Side-chain swaps in an antibody Fv against MhqR

Target, the HTH-type transcriptional regulator MhqR from Jeotgalicoccus: MNKNIDTTLFKHLINASKIIHDQVFKDIKKYGLTYENLMVLECLYHHGPHYIQVLSDKLYIPSGSITYIVNKLEKKSLVRREIQSYNKRYCKVFITDEGESLFTKVDAIYTDNIELSFSNLSTNRKKEINNALKQICQKEE

Starting Fv, with heavy (HC) and light (LC) chains each numbered sequentially: VH: QVQLVQSGAEVKKPGSSVKVSCKASGYEVNYYEIHWVRQAPGQGLEWMGWIVMALNLTQYNEKFKGRVTITADKSTSTAYMELSSLRSEDTAVYYCARFDSRDGYWGQGTTVTVSS VL: DIQMTQSPSSLSASVGDRVTITCKASQNISSYLAWYQQKPGKAPKSLISSASRLQSGVPSRFSGSGSGTDFTLTISSLQPEDFATYFCQQLYTSPTTFGQGTKVEIK

The predicted pose of the binder on its target:
């Protein structure tokens, strides 16, 4: 008996994540963007401004790490912050025109590399995997 | 598809309160601001405030501070705006809305009439 | 707060006319500007986002341009259904603010 199917699933998730990340990013590194940088820019580009805490939750990036990512992007002028005057602990992050320009430049390469990474799976298989991963991510507490 | 569905029209006497509901769907409702904007007859749009349900965070237009309370029920994805101490000048259509850099989505509006 | 100033406040035009409405922000708002159409008794309808992005289902006779402080909504050939009030809105910083509106009337 496989010691348990959960251990096998975990190993496959970790290994698949590493392989896919490396494949997606092989052509993108020259633009000075990490995976997390691109995730933040993509989220802001497609879904508009976000509070930093919401970015942490949506992107599964720890709160300390999301702050460093936003700091780096701001230093590169790819995002800007709006600190809420009524409560300075809340900070809303906006993509800049420079950030949109850089994102759109790399988006085609990024999208093509993602499609290639999953090209050996059928559409139905991808739907099944997406549903299962959603269930895992919705598990709270 | 983003939808914002509001409660029905209200007729109120001066000095009373009104509570308008806004049920949002079709997106990750809790993560984004739900705004309240009103429009008096023949007038422009006047921003009243917003709530972010996930943060239990609100901001109010100072003009309405003390009379406006914005709340939410996360389990039903519903925001509420309560305006107290109503005056005839508060006669307006009240909208809830979601704004982002790409799209503005509006509820259908709730007519509130304040008359003796 | 960022003031949004529309020009003109009203205009009269005929079907087929080219109509231009301007919106000026009191400070740089990049491209964080939306345009809405509002007909009497109806909620505002989104036409343009990000200063120039045409919303789905909006006729191609509508276009938006500008960045920074000066923005323009253009209707290339006015149609009968285009007689309405048009609003701009800045989405650059809290609180969001609106232009006073431009009423487009039949001549």
């Amino acid at each position: 008996m496989n010691k348990n199917i959960d251990t096998t699933l975990f190993k496959h998730l970790i290994n698949a994540s590493k392989i896919i990340h490396d494949q997606v990013f092989k052509d993108i590194k020259k633009y000075g963007l990490t995976y997390e940088n691109l995730m933040v820019l993509e989220c802001l580009y497609h879904h508009g401004p976000h509070y930093i805490q919401v970015l942490s939750d949506k992107l599964y990036i720890p709160s300390g790490s999301i702050t460093y990512i936003v700091n780096k992007l701001e230093k590169k002028s790819l995002v800007r912050r709006e600190i809420q005057s009524y409560n300075k602990r809340y900070c809303k992050v906006f993509i800049t025109d420079e950030g949109e320009s850089l994102f759109t430049k790399v988006d085609a390469i990024y999208t093509d590399n993602i499609e290639l990474s999953f090209s050996n799976l059928s559409t139905n298989r991808k739907k099944e995997i997406n549903n299962a991963l959603k269930q895992i991510c919705q598990k709270e507490e | 598809q983003v939808q914002l569905v509001q409660s029905g029209a209200e007729v109120k006497k001066p000095g009373s309160s009104v509570k308008v509901s806004c049920k949002a769907s079709g997106y990750e409702v809790n993560y984004y601001e739900i705004h309240w904007v009103r429009q008096a007859p023949g007038q422009g749009l006047e921003w009243m405030g917003w709530i972010v349900m996930a943060l239990n965070l609100t901001q109010y237009n100072e003009k309405f501070k003390g009379r406006v309370t914005i709340t939410a029920d996360k389990s039903t994805s519903t925001a509420y705006m309560e305006l107290s101490s109503l005056r005839s000048e508060d006669t307006a259509v009240y909208y809830c809305a979601r704004f982002d850099s790409r799209d503005g989505y509006w509820g259908q509006g709730t007519t509130v009439t304040v008359s003796s | 707060d960022i003031q949004m100033t529309q020009s003109p406040s009203s205009l009269s035009a005929s079907v087929g006319d080219r109509v231009t409405i301007t919106c000026k922000a009191s400070q740089n708002i990049s491209s964080y500007l939306a345009w809405y159409q509002q007909k009497p008794g109806k909620a505002p309808k989104s036409l343009i986002s990000s200063a120039s992005r045409l919303q789905s289902g909006v006729p191609s006779r509508f276009s938006g341009s500008g960045s920074g402080t000066d923005f323009t909504l253009t209707i290339s050939s006015l149609q009968p259904e285009d007689f309405a009030t048009y609003f701009c809105q800045q989405l650059y910083t809290s609180p969001t603010t609106f232009g006073q509106g431009t009423k487009v009337e039949i001549k």

Every structure and binding effect described here is predicted by computation, not measured.

HC E33 forms a salt bridge with target K92, and both packs against and hydrogen-bonds to target Y51. What does HC E33D do?

The mutant scores far below the starting Fv, which remains the template until a mutant outscores it. No reliable bound structure emerges. Aspartate keeps the charge but is one carbon shorter, so reach toward K92 and Y51 probably matters.

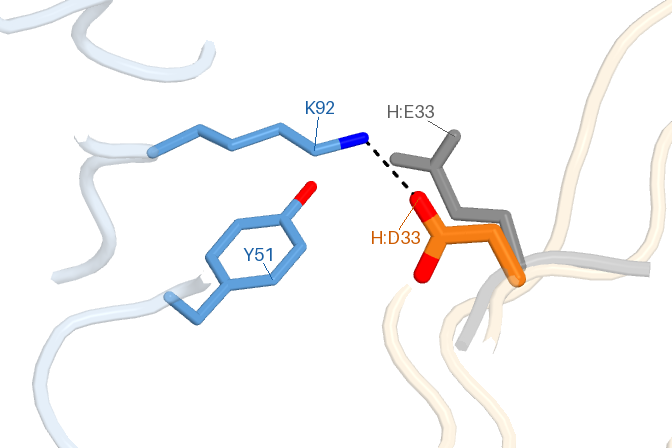
HC E33D beside target Y51 and K92, with the old side chain gray, the new one orange and target residues blue. Dashes in these pictures mark polar contacts in a single prediction; some don't hold up in repeat predictions, and the text doesn't count them.

HC L57 lies against target Y51, Y86 and Y90, while HC I34 and M53 make no lasting contact. How does HC I34K/M53R/L57M fare?

The modelled interaction gets weaker. Methionine keeps Y51 and Y90 but loses Y86, and neither new charge finds a target partner. The charges may disturb their loops, though the swaps are not tested separately here.

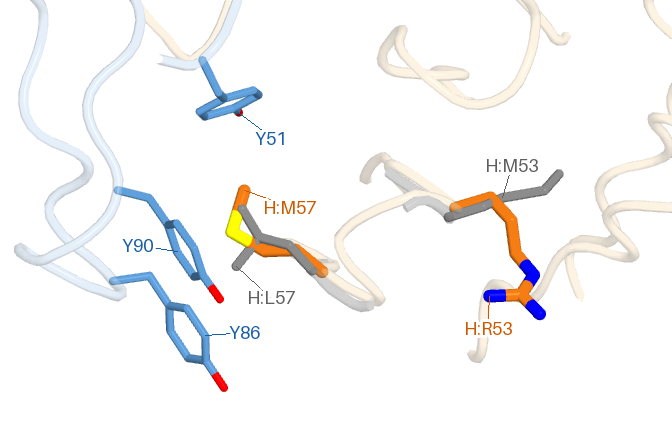
HC L57M/M53R with target Y51, Y86 and Y90.

HC R102 hydrogen-bonds to the backbone of target Y45. What follows from HC R102W?

Predicted affinity is about unchanged. Tryptophan rests against Y45, and this packing may offset the lost bond.

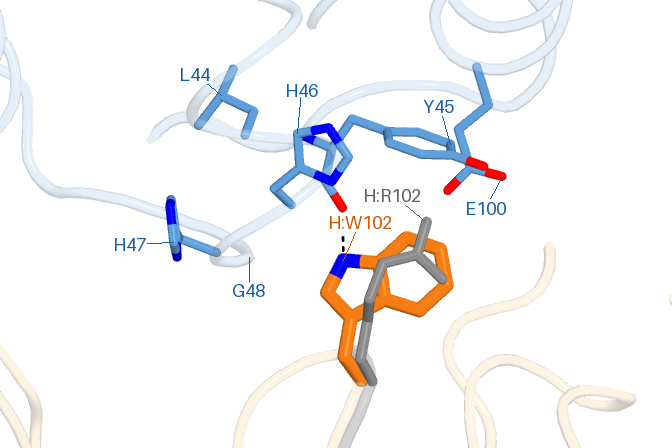
HC R102W with target L44 through G48 and E100.

HC D100 grazes target H47, LC L91 grazes target F94, and LC S94 bonds to target E82 through both backbone and side chain. What about HC D100V with LC L91I/S94A?

This scores far below the template and cannot be placed reliably. Losing the serine hydroxyl that serves E82 is one plausible cause, but either other swap could contribute.

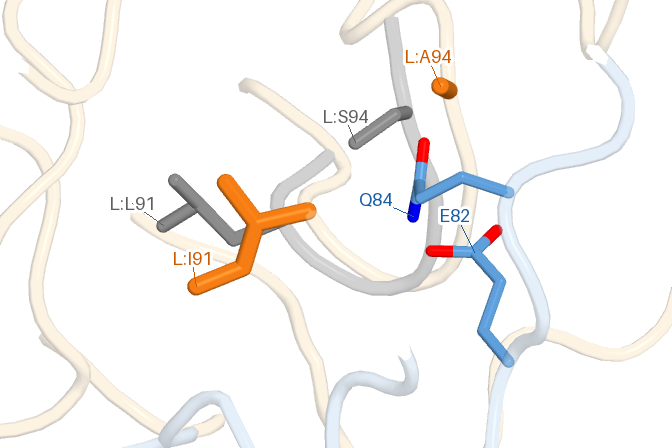
LC L91I/S94A with target E82 and Q84.

LC S31 hydrogen-bonds to target D97, LC Y92 holds target R80 by packing and a backbone bond, and LC S94 pairs with target E82. Where does LC S31T/Y92F/S94P land?

It is expected to reduce affinity greatly, and its binding geometry is uncertain. Proline has neither a hydroxyl nor a backbone NH to offer E82, making it the likeliest suspect.

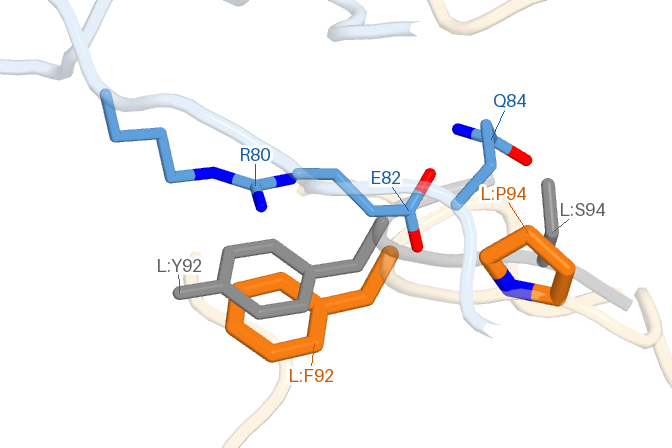
LC Y92F/S94P laid onto the template's pose, with target R80, E82 and Q84.

HC R98 only brushes target H47. Does HC R98G matter?

Yes, the modelled interaction weakens. Glycine makes no lasting contact, and HC Y32 loses its hydrogen bonds to target H50 and K58. The arginine may brace the neighbouring loop.

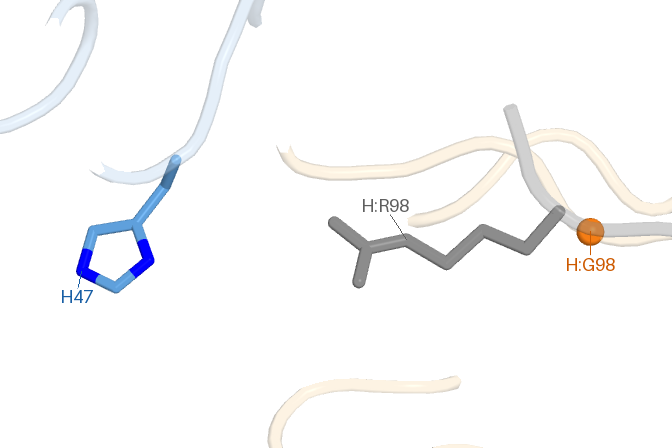
HC R98G with target H47.

HC L55 and L57 both lean on target Y51 and Y90, the latter leucine also on Y86, and LC T93 hydrogen-bonds to target E82. What comes of HC L55P/L57M with LC T93Q?

The mutant scores about level with the template. The Fv shifts: proline meets target Q53, V54 and D57, methionine trades Y86 for Q53, and HC W50 reaches Y51 and Y90. This packing seems to balance lost hydrogen bonds, including that from LC position 93.

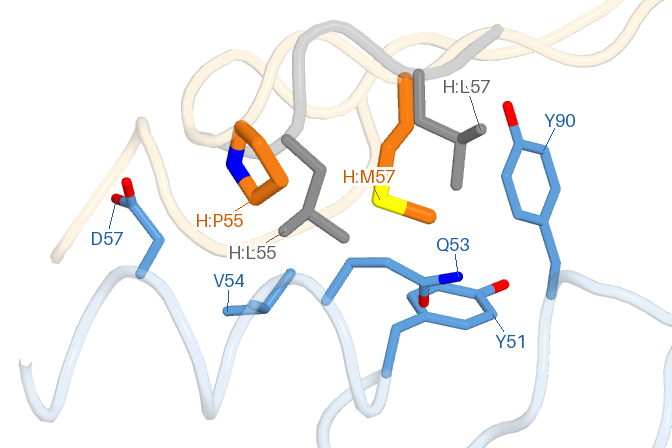
HC L55P/L57M, with the old binder laid onto the new pose, beside target Y51, Q53, V54, D57 and Y90.

LC L91 sits just within reach of target F94. What does LC L91F change?

Predicted affinity holds steady. The ring still only skims F94, so its extra bulk apparently adds no useful packing.

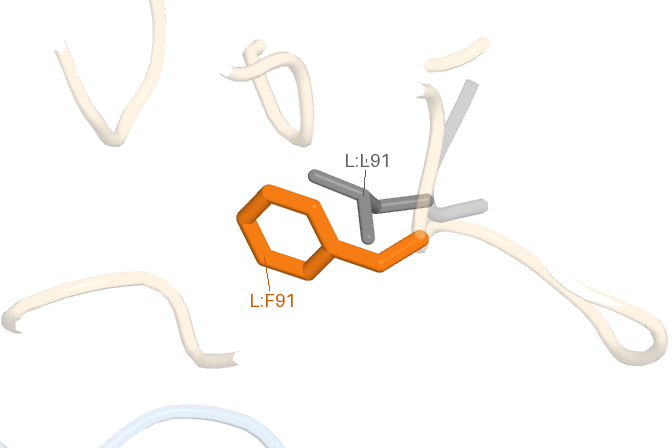
LC L91F, with no target residue near enough to draw.

HC L57 contacts target Y51, Y86 and Y90, and LC S30 and S31 hydrogen-bond to target D97. How does HC L57Y with LC S30R/S31Y compare?

It scores below the template. HC Y57 misses Y86, and both new LC residues merely graze D97. Small hydroxyl side chains probably fit this carboxylate better than bulky ones, even a positively charged one.

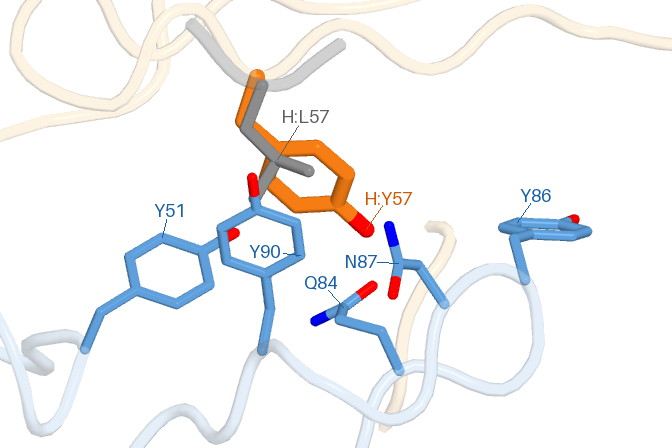
HC L57Y with target Y51, Q84, Y86, N87 and Y90.

HC A54, in CDR-H2, has no stable target contact. What is the effect of HC A54L?

It is expected to enhance affinity, and this mutant becomes the template. Leucine reaches V54 and D57 on a target helix, while HC Y31, W50 and L55 gain packing nearby. The longer side chain likely fills space that alanine leaves empty.

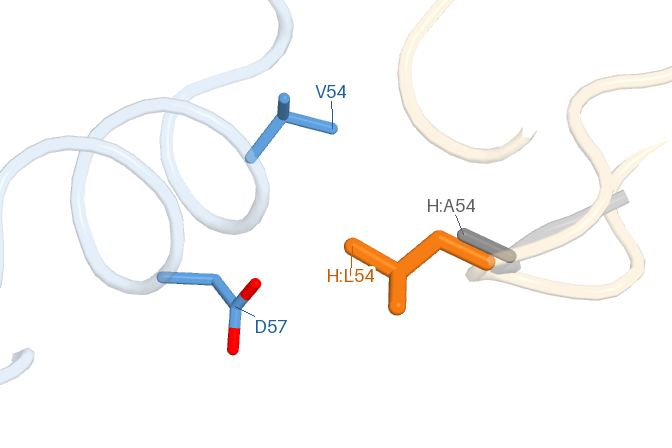
HC A54L with target V54 and D57.

HC T58 skims target Y86, LC Y32 lies against target F94 and bonds to the I95 backbone, and the LC S94 backbone bonds to target E82. What happens with HC T58E and LC Y32N/S94I?

The modelled interaction gets much weaker, with no dependable structure to inspect. Asparagine probably cannot match tyrosine's reach or aromatic surface. Replacing LC S94 again accompanies a steep fall, though never as a lone swap.

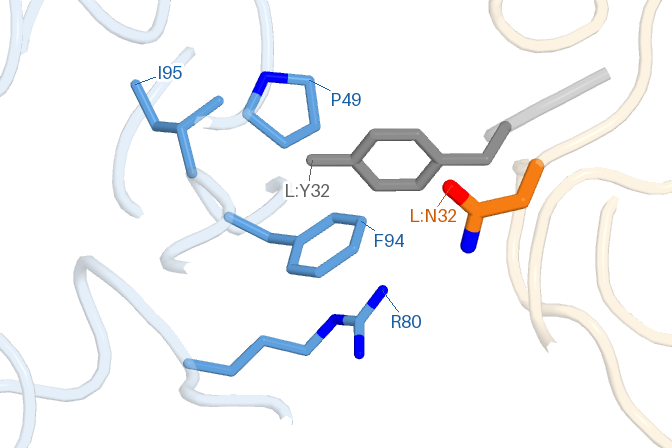
LC Y32N laid onto the template's pose, with target P49, R80, F94 and I95.

HC M53 has no regular partner, while HC D100 and LC L91 lightly touch target H47 and F94, respectively. What does HC M53F/D100N with LC L91A yield?

It roughly ties with the template. Asparagine bonds to the H47 backbone and packs against target P49, while the other new residues add no contacts. Loss of the salt bridge from HC E28 to target K58 may cancel the gain.

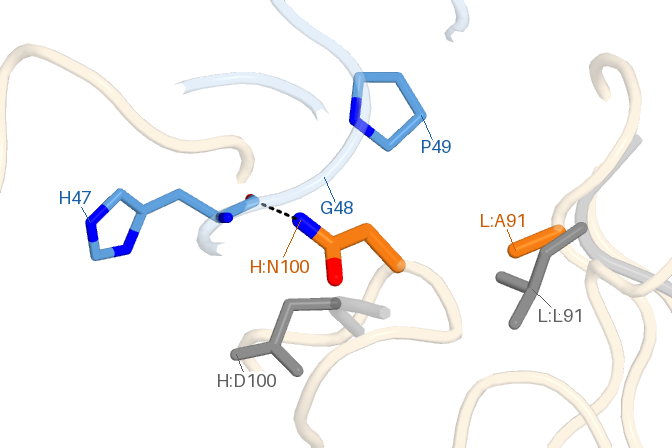
HC D100N and LC L91A with target H47, G48 and P49.

HC T58 makes only glancing contact with target Y86. How does HC T58P do?

It is expected to reduce affinity. The glancing contact stays, but HC E28 loses its salt bridge, and HC E33 and L54 lose packing on target Y51 and D57, respectively. Proline may distort the strand supporting CDR-H2.

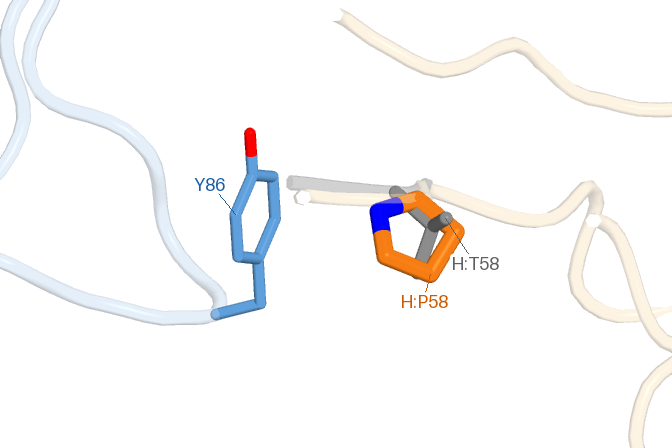
HC T58P with target Y86.

HC I34 has no steady partner, HC V52 rests on target Y51, and HC D100 brushes target H47. What results from HC I34L/V52L/D100N?

The modelled interaction gets stronger, and all three swaps enter the template. HC L52 keeps Y51, HC L34 still lacks a partner, and HC N100 bonds to the H47 backbone. An amide can donate a hydrogen bond where aspartate cannot, but the same swap appeared in a tie, so its companions probably matter.

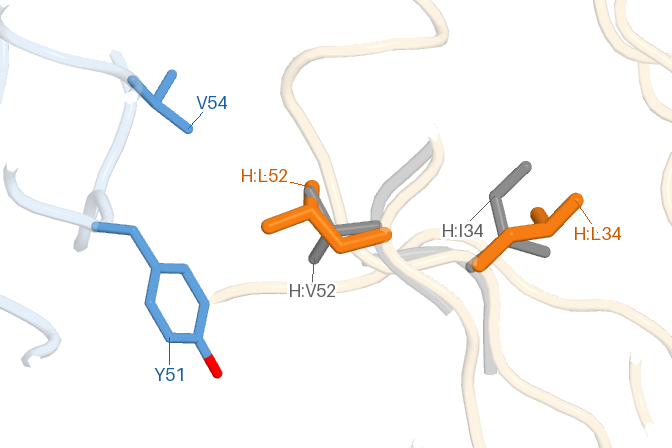
HC I34L/V52L with target Y51 and V54.

HC L54 now packs against target V54, whereas HC F99 and LC P95 make no lasting contact. What about HC L54Y/F99I with LC P95R?

This scores above the template and replaces it. Tyrosine covers target Q53, V54 and D57 and hydrogen-bonds to D57, although HC E33 lets go of target Y51 and LC S30 loses its bond to target D97. The other new residues find no partners. A ring with a hydroxyl plausibly suits this partly polar helix face, but its share of the gain is not isolated.

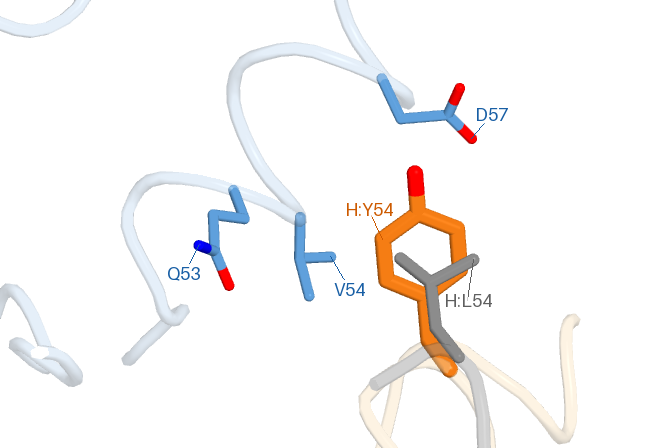
HC L54Y with target Q53, V54 and D57.

HC L57 sits against target Y51 and Y90. What does HC L57M do on its own?

Expected affinity stays about the same. Methionine touches the same tyrosines, suggesting that either aliphatic chain serves, though HC Y54 loses its bond to target D57. The template keeps leucine.

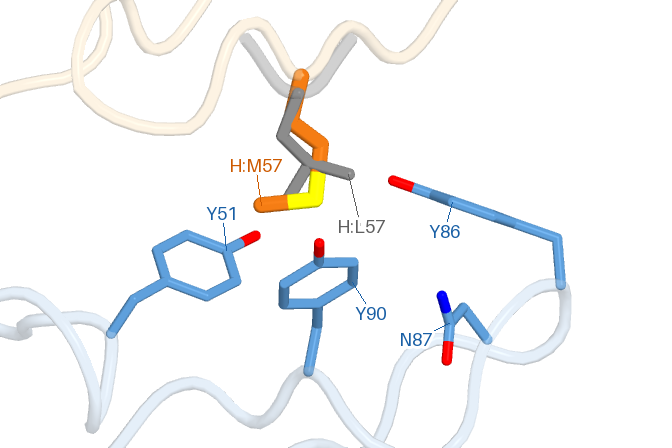
HC L57M with target Y51, Y86, N87 and Y90.

HC Y32 packs against target H47 and H50 and bonds to K58, HC N100 bonds to the H47 backbone, and LC S30 grazes target D97. How does HC Y32R/N100G with LC S30P turn out?

It scores below the template. Arginine bonds to and packs against H47 but abandons H50 and K58, glycine loses the asparagine's bond, and proline only grazes D97. The HC losses probably outweigh the new bond.

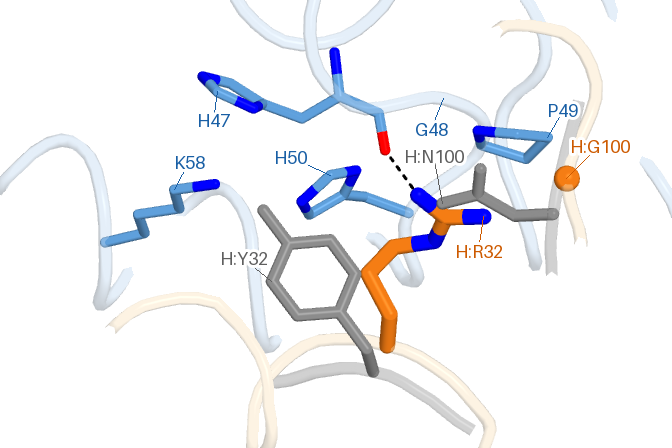
HC Y32R/N100G with target H47, G48, P49, H50 and K58.

The best design carries HC I34L/V52L/A54Y/F99I/D100N and LC P95R. It scores far above the start, with a confidently predicted interface.

Its sequence: VH: QVQLVQSGAEVKKPGSSVKVSCKASGYEVNYYELHWVRQAPGQGLEWMGWILMYLNLTQYNEKFKGRVTITADKSTSTAYMELSSLRSEDTAVYYCARINSRDGYWGQGTTVTVSS VL: DIQMTQSPSSLSASVGDRVTITCKASQNISSYLAWYQQKPGKAPKSLISSASRLQSGVPSRFSGSGSGTDFTLTISSLQPEDFATYFCQQLYTSRTTFGQGTKVEIK

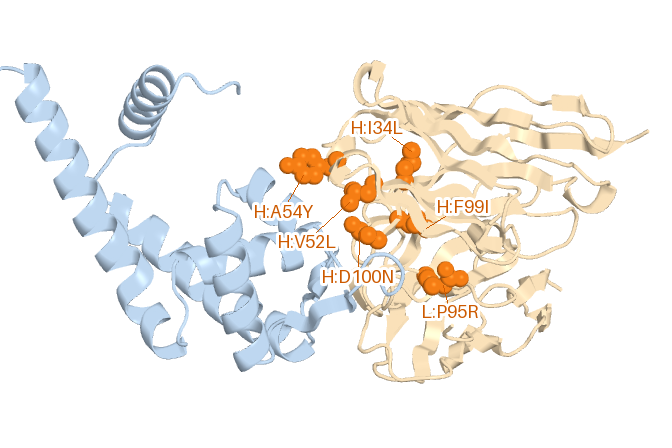
The final complex, with the target pale blue, the binder pale orange and side chains that differ from the start as orange spheres.

Against MhqR, the predictions favor a large side chain at HC 54, leucine or the best design's tyrosine, over target V54 and D57. They also favor hydrophobic packing from HC W50, L52, L55 and L57 around target Y51 and Y90. Polar anchors surround this patch: HC E33 reaches target K92, HC E28 and Y32 hold target K58, and HC N100 bonds to the target H47 backbone. HC 102 accepts arginine or tryptophan beside target Y45.

On the LC, the predictions favor small hydroxyl residues at 31 and 94, facing target D97 and E82, and tyrosines at 32 and 92, facing target F94 and R80, though this evidence comes from combined swaps. They disfavor shortening HC E33, or placing glycine at HC 98 or proline at HC 58, where residues that hardly touch the target seem to position those that do.